Interviewer: The target is a DUF6922 domain-containing protein from Candidatus Nomurabacteria.

Target sequence: MNINKNIPFSIKRLFWDVNKEKLNTNLHKKNIIERILNYGVLADWKWLSSVYNKKEILETINSKDKFNRKNIRQGASHLASILFK

Starting binder: GKTKAEIEEEKKQKEADELVKKKVKEYEEAAKKGEPKAIKEYYKMLSDLHEMYGMFADNAETPKLKAHYLKMKKETGKMMKKVYKLAKKLGVSN

Folding the sequences together gives this model.
Amino acid sequence: MNINKNIPFSIKRLFWDVNKEKLNTNLHKKNIIERILNYGVLADWKWLSSVYNKKEILETINSKDKFNRKNIRQGASHLASILFK
Amino acid sequence: GKTKAEIEEEKKQKEADELVKKKVKEYEEAAKKGEPKAIKEYYKMLSDLHEMYGMFADNAETPKLKAHYLKMKKETGKMMKKVYKLAKKLGVSN
């Protein structure tokens, strides 16, 4: 049985608005992916790819919130689709 | 001297840089074959990377990391200029 992956302190810094000790890579997948792709640096993107597969990341990139707005910066989705396998 | 946390962060940054370098090389090798589609794809990838290095610099927590990403952005821009000149010489257009 897989357990929740450990989230590095450097990643937790991106979640200023929540209780970081309750972050769970299985339960909060969409929020973690979106936050990293928008506010992270390159090393955070690499960590992201070690936790989630390309399908999971791309599904998040292609999704919209209930206000039908694009939550990922222009160009980021294309680059992520190239960099992640 | 550097702390243990600083050493680990630099290692993570280096590993991430190698990931990008490997992908850039793959696109460059495909573009060297001269096919217009591969050249356009290489330029597009470099253009996205150039923009994203700007974002990474904006998101960087230290002046050293910010400077690193700005350097990478500048180097990517130079690569884009070279590819653009090659595409123009070969008659490749979007």
């Amino acid at each position: 049985m897989n357990i929740n992956k450990n989230i590095p302190f450097s990643i937790k810094r991106l979640f200023w608005d929540v209780n970081k000790e309750k972050l769970n890579t299985n339960l909060h997948k969409k929020n973690i992916i979106e936050r990293i792709l928008n506010y992270g640096v390159l090393a955070d993107w690499k960590w992201l790819s070690s936790v989630y597969n390309k399908k999971e990341i791309l599904e998040t990139i292609n999704s919209k919130d209930k206000f039908n707005r694009k939550n990922i910066r222009q160009g980021a989705s294309h680059l992520a689709s190239i960099l992640f396998k | 001297g550097k702390t243990k946390a600083e050493i680990e962060e630099e290692k993570k940054q280096k590993e991430a840089d190698e990931l990008v370098k490997k992908k850039v090389k793959e696109y460059e090798e495909a573009a060297k074959k001269g096919e217009p589609k591969a050249i356009k794809e290489y330029y597009k990838m470099l253009s996205d990377l150039h923009e994203m290095y700007g974002m990474f610099a904006d998101n960087a927590e230290t002046p050293k990391l910010k400077a690193h990403y700005l350097k990478m952005k500048k180097e990517t821009g130079k690569m884009m200029k070279k590819v653009y000149k090659l595409a123009k010489k070969l008659g490749v257009s979007n």

Designer: Every structure and outcome here is computed, and none is confirmed by experiment.

Interviewer: E9R+A16K in the binder: good idea or bad idea?

Designer: Bad idea; predicted binding drops far below the starting design, our reference, and no reliable pose emerges. In the first helix, E9 only grazes target S10, while A16 fits against target L42, A43 and K46. A lysine there may crowd the site and repel K46, though the two changes aren't separated.

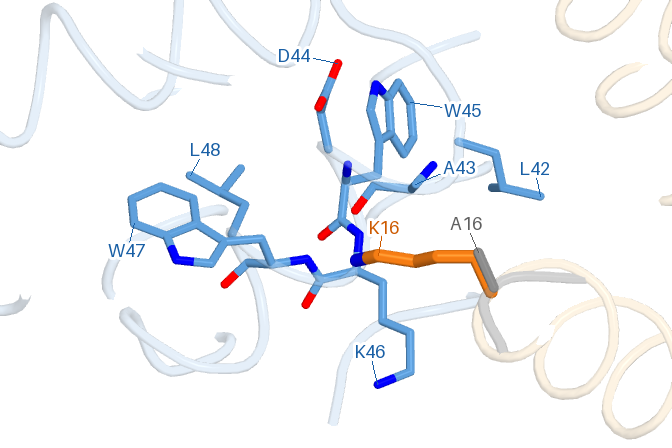
A16K overlaid on the earlier pose near target L42, A43 and K46, with the old side chain gray, the new one orange and target residues blue. Dashes in these pictures mark polar contacts in a single prediction; the text counts only contacts that most of the models share.

Interviewer: My colleague thinks F56M+N59D binds more poorly than the reference. Is that true?

Designer: Yes, the prediction is far poorer, with no dependable pose. In the second helix, F56 rests on target V41, L42 and W45, and N59 hydrogen-bonds to the target backbone at N38, Y39 and G40. Methionine gives up the flat ring, and aspartate brings negative charge toward that backbone. Either could be costly.

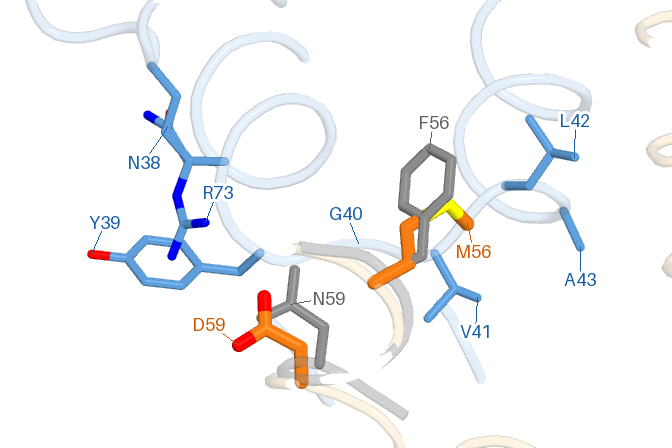
N59D and F56M overlaid on the earlier pose, beside target N38 through A43.

Interviewer: Does E15D+F56Y gain affinity?

Designer: No, it reduces predicted affinity. Binder E15 lies against target K46, which the shorter aspartate hardly reaches. Y56 keeps the contacts with target V41, L42 and W45, but its hydroxyl may suit that greasy patch poorly.

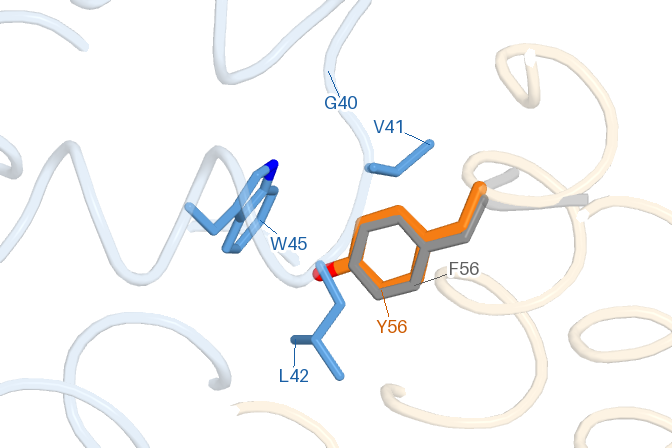
F56Y with target G40, V41, L42 and W45.

Interviewer: Is M55R+A60H worse at binding than the reference?

Designer: Yes, far worse in the prediction. Binder M55 leans on target R73. Arginine adds a hydrogen bond to the target's N38 backbone, but sets one positive charge beside another. In the binder's loop, H60 presses on target V41, which alanine only brushed, while binder L65 loses V41 and A16 loses target A43. Repulsion and crowding are both plausible.

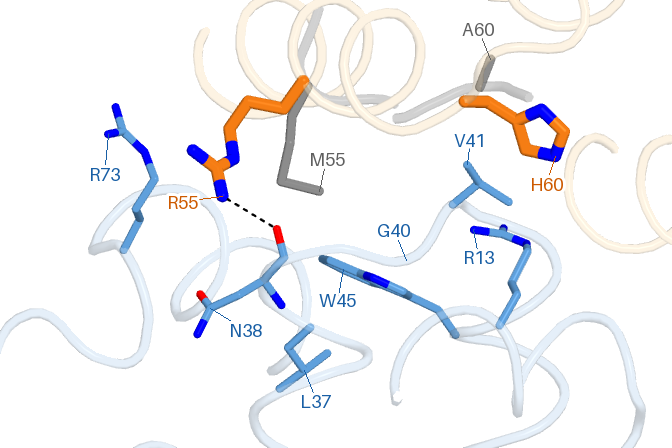
M55R and A60H near target N38, V41 and R73.

Interviewer: What about D17G+Y69I, good idea or bad?

Designer: Bad; modelled binding falls sharply, and the pose becomes uncertain. Y69, in the binder's third helix, covers target V41 and L42 and hydrogen-bonds to the L42 backbone. An isoleucine side chain cannot make that bond. Binder D17 scarcely meets the target, but glycine could loosen the first helix.

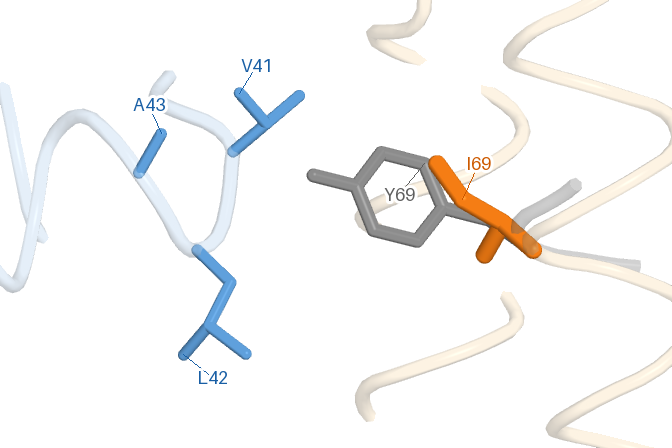
Y69I beside target V41, L42 and A43.

Interviewer: Would my colleague be right that L49Y+E61Y binds more weakly?

Designer: Yes, it is predicted to be weaker. Binder position 49 touches target L79 either way. Y61, in the loop, lies against target R13 and V41 but gives up glutamate's salt bridge to R13. Binder L19 gains target K46, while K23 loses target L83 and K44 loses target H78. The new contacts apparently don't repay the losses.

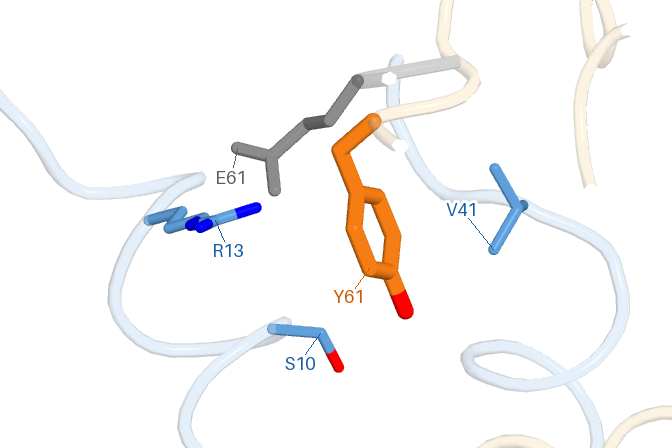
E61Y with target S10, R13 and V41.

Interviewer: Is K44E+A60L an affinity gain?

Designer: No, computed affinity falls a long way. Binder K44 rests against target H78, whereas glutamate finds no stable partner. L60 settles on target V41, but binder L65 loses V41, N59 loses its bond to target N38, and E61 loses its salt bridge. As with histidine, bulk at 60 may displace its neighbours.

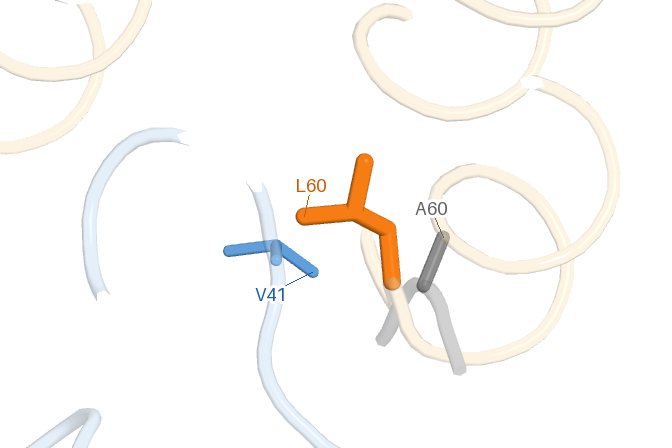
A60L next to target V41.

Interviewer: Does A16L+K44R bind worse than the reference?

Designer: Yes, it is expected to. Both keep their partners: target L42, A43 and K46 for L16, and target H78 for R44. However, binder E15, V20 and D48 stop nestling against target K46, L42 and H78, respectively, though binder L19 picks up target F84. Leucine may wedge the first helix out of place.

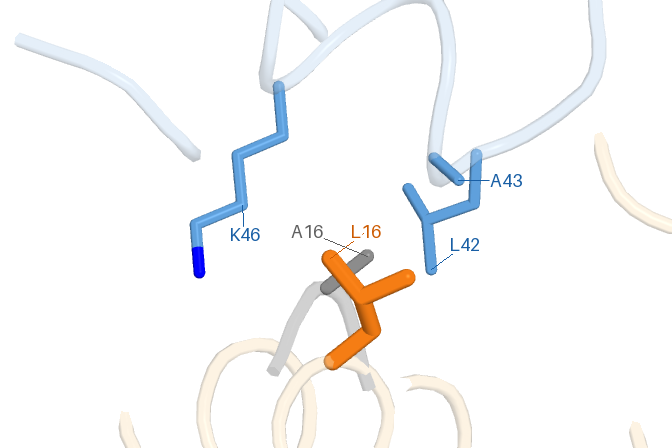
A16L against target L42, A43 and K46.

Interviewer: And is A16L+N59T a good idea?

Designer: No, predicted binding drops steeply, with no trustworthy pose. Binder position 16 again gains bulk beside target L42. At 59, threonine removes the amide that bonded to the target backbone, and its branched shape is less comfortable in a helix. A16L kept a pose when paired with K44R, so N59T may add to the damage.

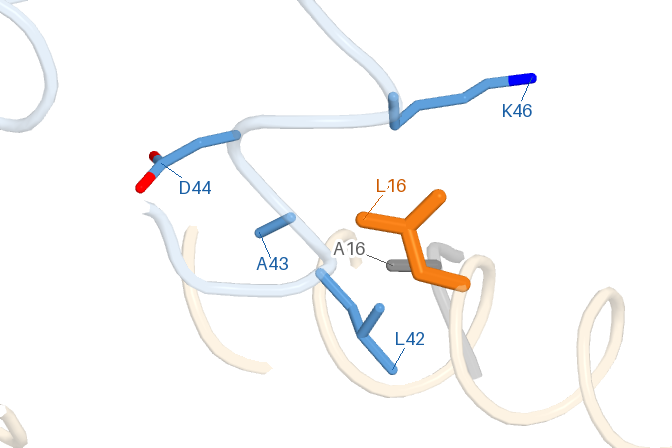
A16L near target L42, A43, D44 and K46.

Interviewer: My colleague expects E9R+K12L to bind more poorly. Do you agree?

Designer: No, it is predicted to bind more strongly and becomes the reference. R9 forms a salt bridge with target D44 and a hydrogen bond to S10, despite the like charge of target R13 nearby. Binder K12 made only glancing contacts, whereas leucine sits against target A43 and K46. Binder Q13 takes over A43 from A16, and L19 gains target L83. Both changes look useful, and with R9 accommodated here, A16K is the likelier culprit in the first mutant.

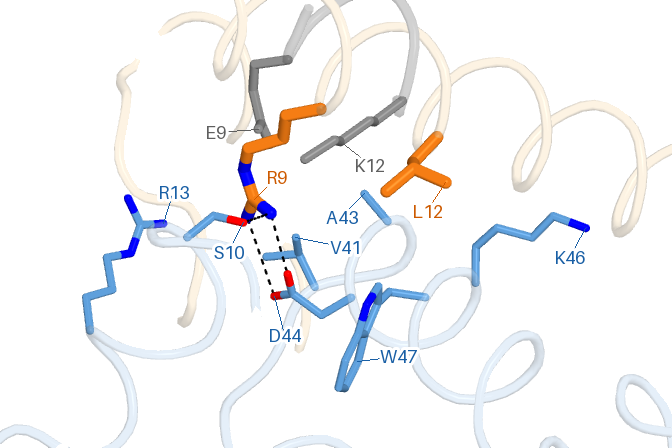
E9R and K12L with target S10, R13, A43, D44 and K46.

Interviewer: Does adding K44R+A60N improve affinity?

Designer: No, predicted affinity is about the same, so the reference stays. R44 touches target H78 as lysine did, N60 skims target V41 as alanine did, and binder K23 picks up target I82. K44R seems tolerated, which points toward A16L in their earlier pairing, although the background differs.

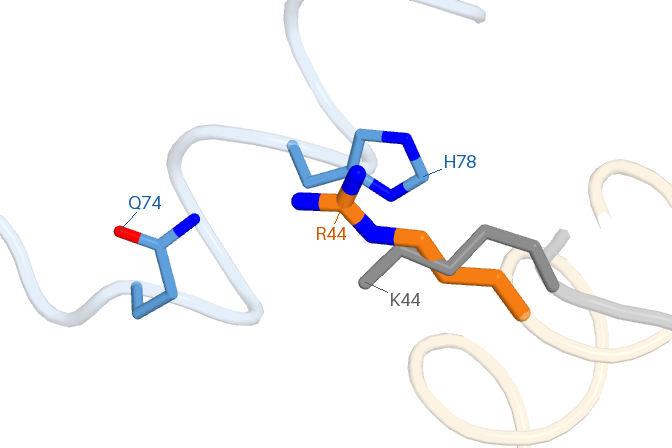
K44R beside target Q74 and H78.

Interviewer: Is M52H+F56K a worse binder than the reference?

Designer: Yes, worse as modelled. Binder M52 spans target W45, G75, A76 and L79, but histidine shifts to V41 and L42. K56 hydrogen-bonds to the target backbone at Y39 and G40, keeping V41 but leaving L42 and W45. Binder N59 loses target Y39, and V20 loses L42. Neither new residue covers W45, which probably matters.

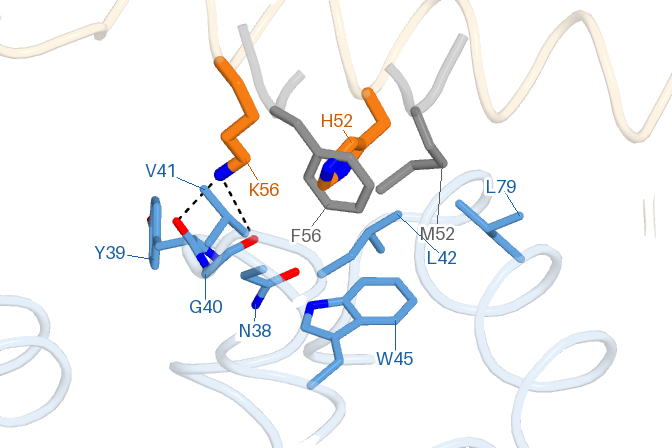
F56K and M52H among target Y39, G40, V41, L42, W45 and L79.

Interviewer: L19N+K23S: good idea or bad idea?

Designer: Neither, really. Predicted binding holds steady, and the reference stays. Both original binder residues lie against target L83, while N19 only brushes target K46 and S23 hardly reaches L83. These contacts seem dispensable, or their loss may be offset by removing K23's charge from near target K85.

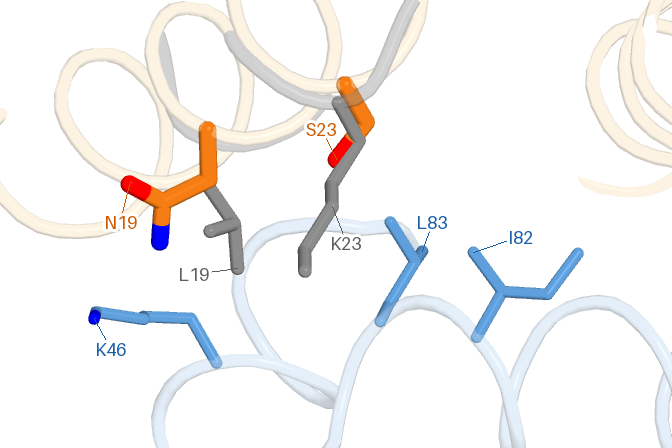
K23S and L19N with target K46, I82 and L83.

Interviewer: Is my colleague right to think R9Q+F56L binds less well?

Designer: Yes, according to the prediction. Q9 loses the salt bridge to target D44 and the hydrogen bond to S10. L56 keeps target V41 and L42 but misses W45. Binder Q13 and V20 also lose target A43 and L42, respectively. Charge at 9 and a ring at 56 could both matter.

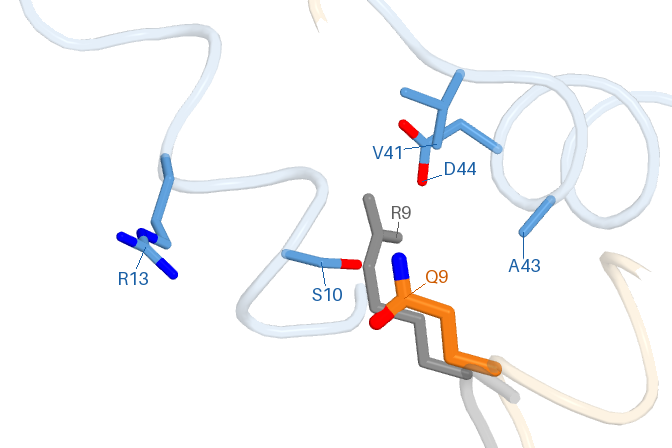
R9Q near target S10, R13, V41, A43 and D44.

Interviewer: Is M52Q+N59A a gain in affinity?

Designer: Yes, predicted affinity improves, and this is the new reference. Q52 gives up target G75 and A76 but keeps W45 and L79, and its amide hydrogen-bonds to target R73. Binder D48 gains target L79 and K23 gains I82, while Q13 no longer rests on A43. A59 loses asparagine's backbone bonds, so they aren't essential here. Alanine favors helices, and aspartate and threonine may have brought problems of their own. Neither change can take sole credit.

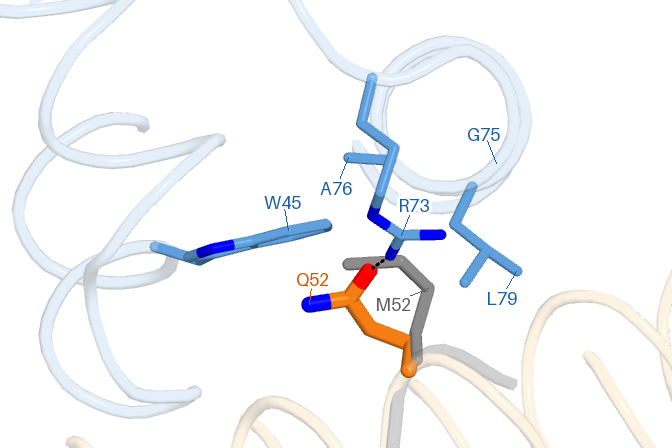
M52Q with target W45, R73, G75, A76 and L79.

Interviewer: Is L12Y+Q52F worse than the reference?

Designer: Yes, it is computed to be worse. Y12 touches target A43, K46 and W47, just as leucine does. F52 covers target W45, G75, A76 and L79, and binder Q13 regains A43. But the hydrogen bond from 52 to target R73 disappears, along with binder E51's salt bridge to R73. Those polar links seem worth more than extra greasy contact, though tyrosine may share the blame.

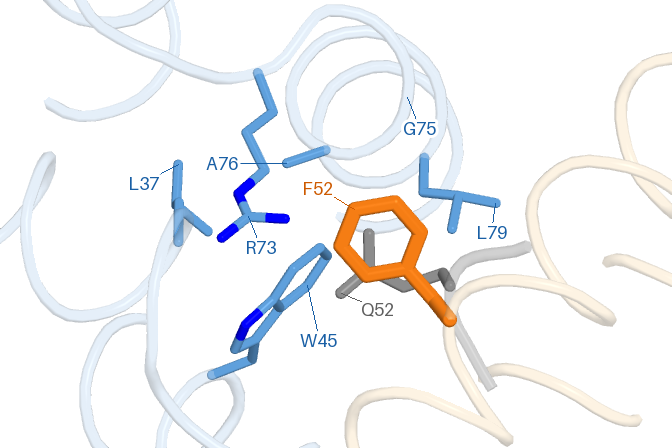
Q52F with target W45, R73, G75, A76 and L79.

Interviewer: Which design is best overall?

Designer: The one carrying E9R+K12L+M52Q+N59A. Its predicted binding is far better than the start's, and its interface is modelled with confidence.

Final binder: GKTKAEIEREKLQKEADELVKKKVKEYEEAAKKGEPKAIKEYYKMLSDLHEQYGMFADAAETPKLKAHYLKMKKETGKMMKKVYKLAKKLGVSN

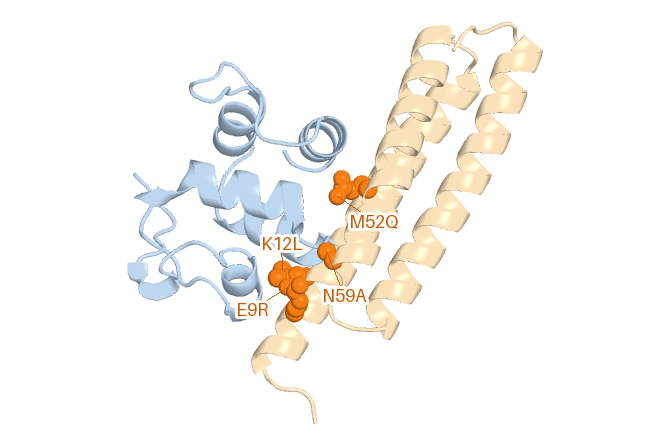
The final complex, with the target pale blue, the binder pale orange and the changed side chains as orange spheres.

Interviewer: So what does this target want from a binder?

Designer: The predictions favor a hydrophobic centre with matched polar partners around it, though paired changes make each position's role an inference. Binder F56 covers target V41, L42 and W45, and every mutant replacing it fares worse. Y69 adds a ring and a bond to the L42 backbone. Binder V20, Y27, M45 and L49 supply nonpolar surface along target L79, I82 and L83, while L12 meets target A43, K46 and W47.

Around that centre, they favor arginine at binder 9 for target D44, glutamate at 61 for target R13, and E51 with Q52 for target R73. Lysine or arginine at 44 accompanies D48 at target H78. Alanine suits 16 and 59, while 19 and 23 appear forgiving.

The predictions argue against bulk at 16, histidine or leucine at 60, positive charge at 55 and negative charge at 44. They also discourage giving up the polar links to target R13, D44 or R73.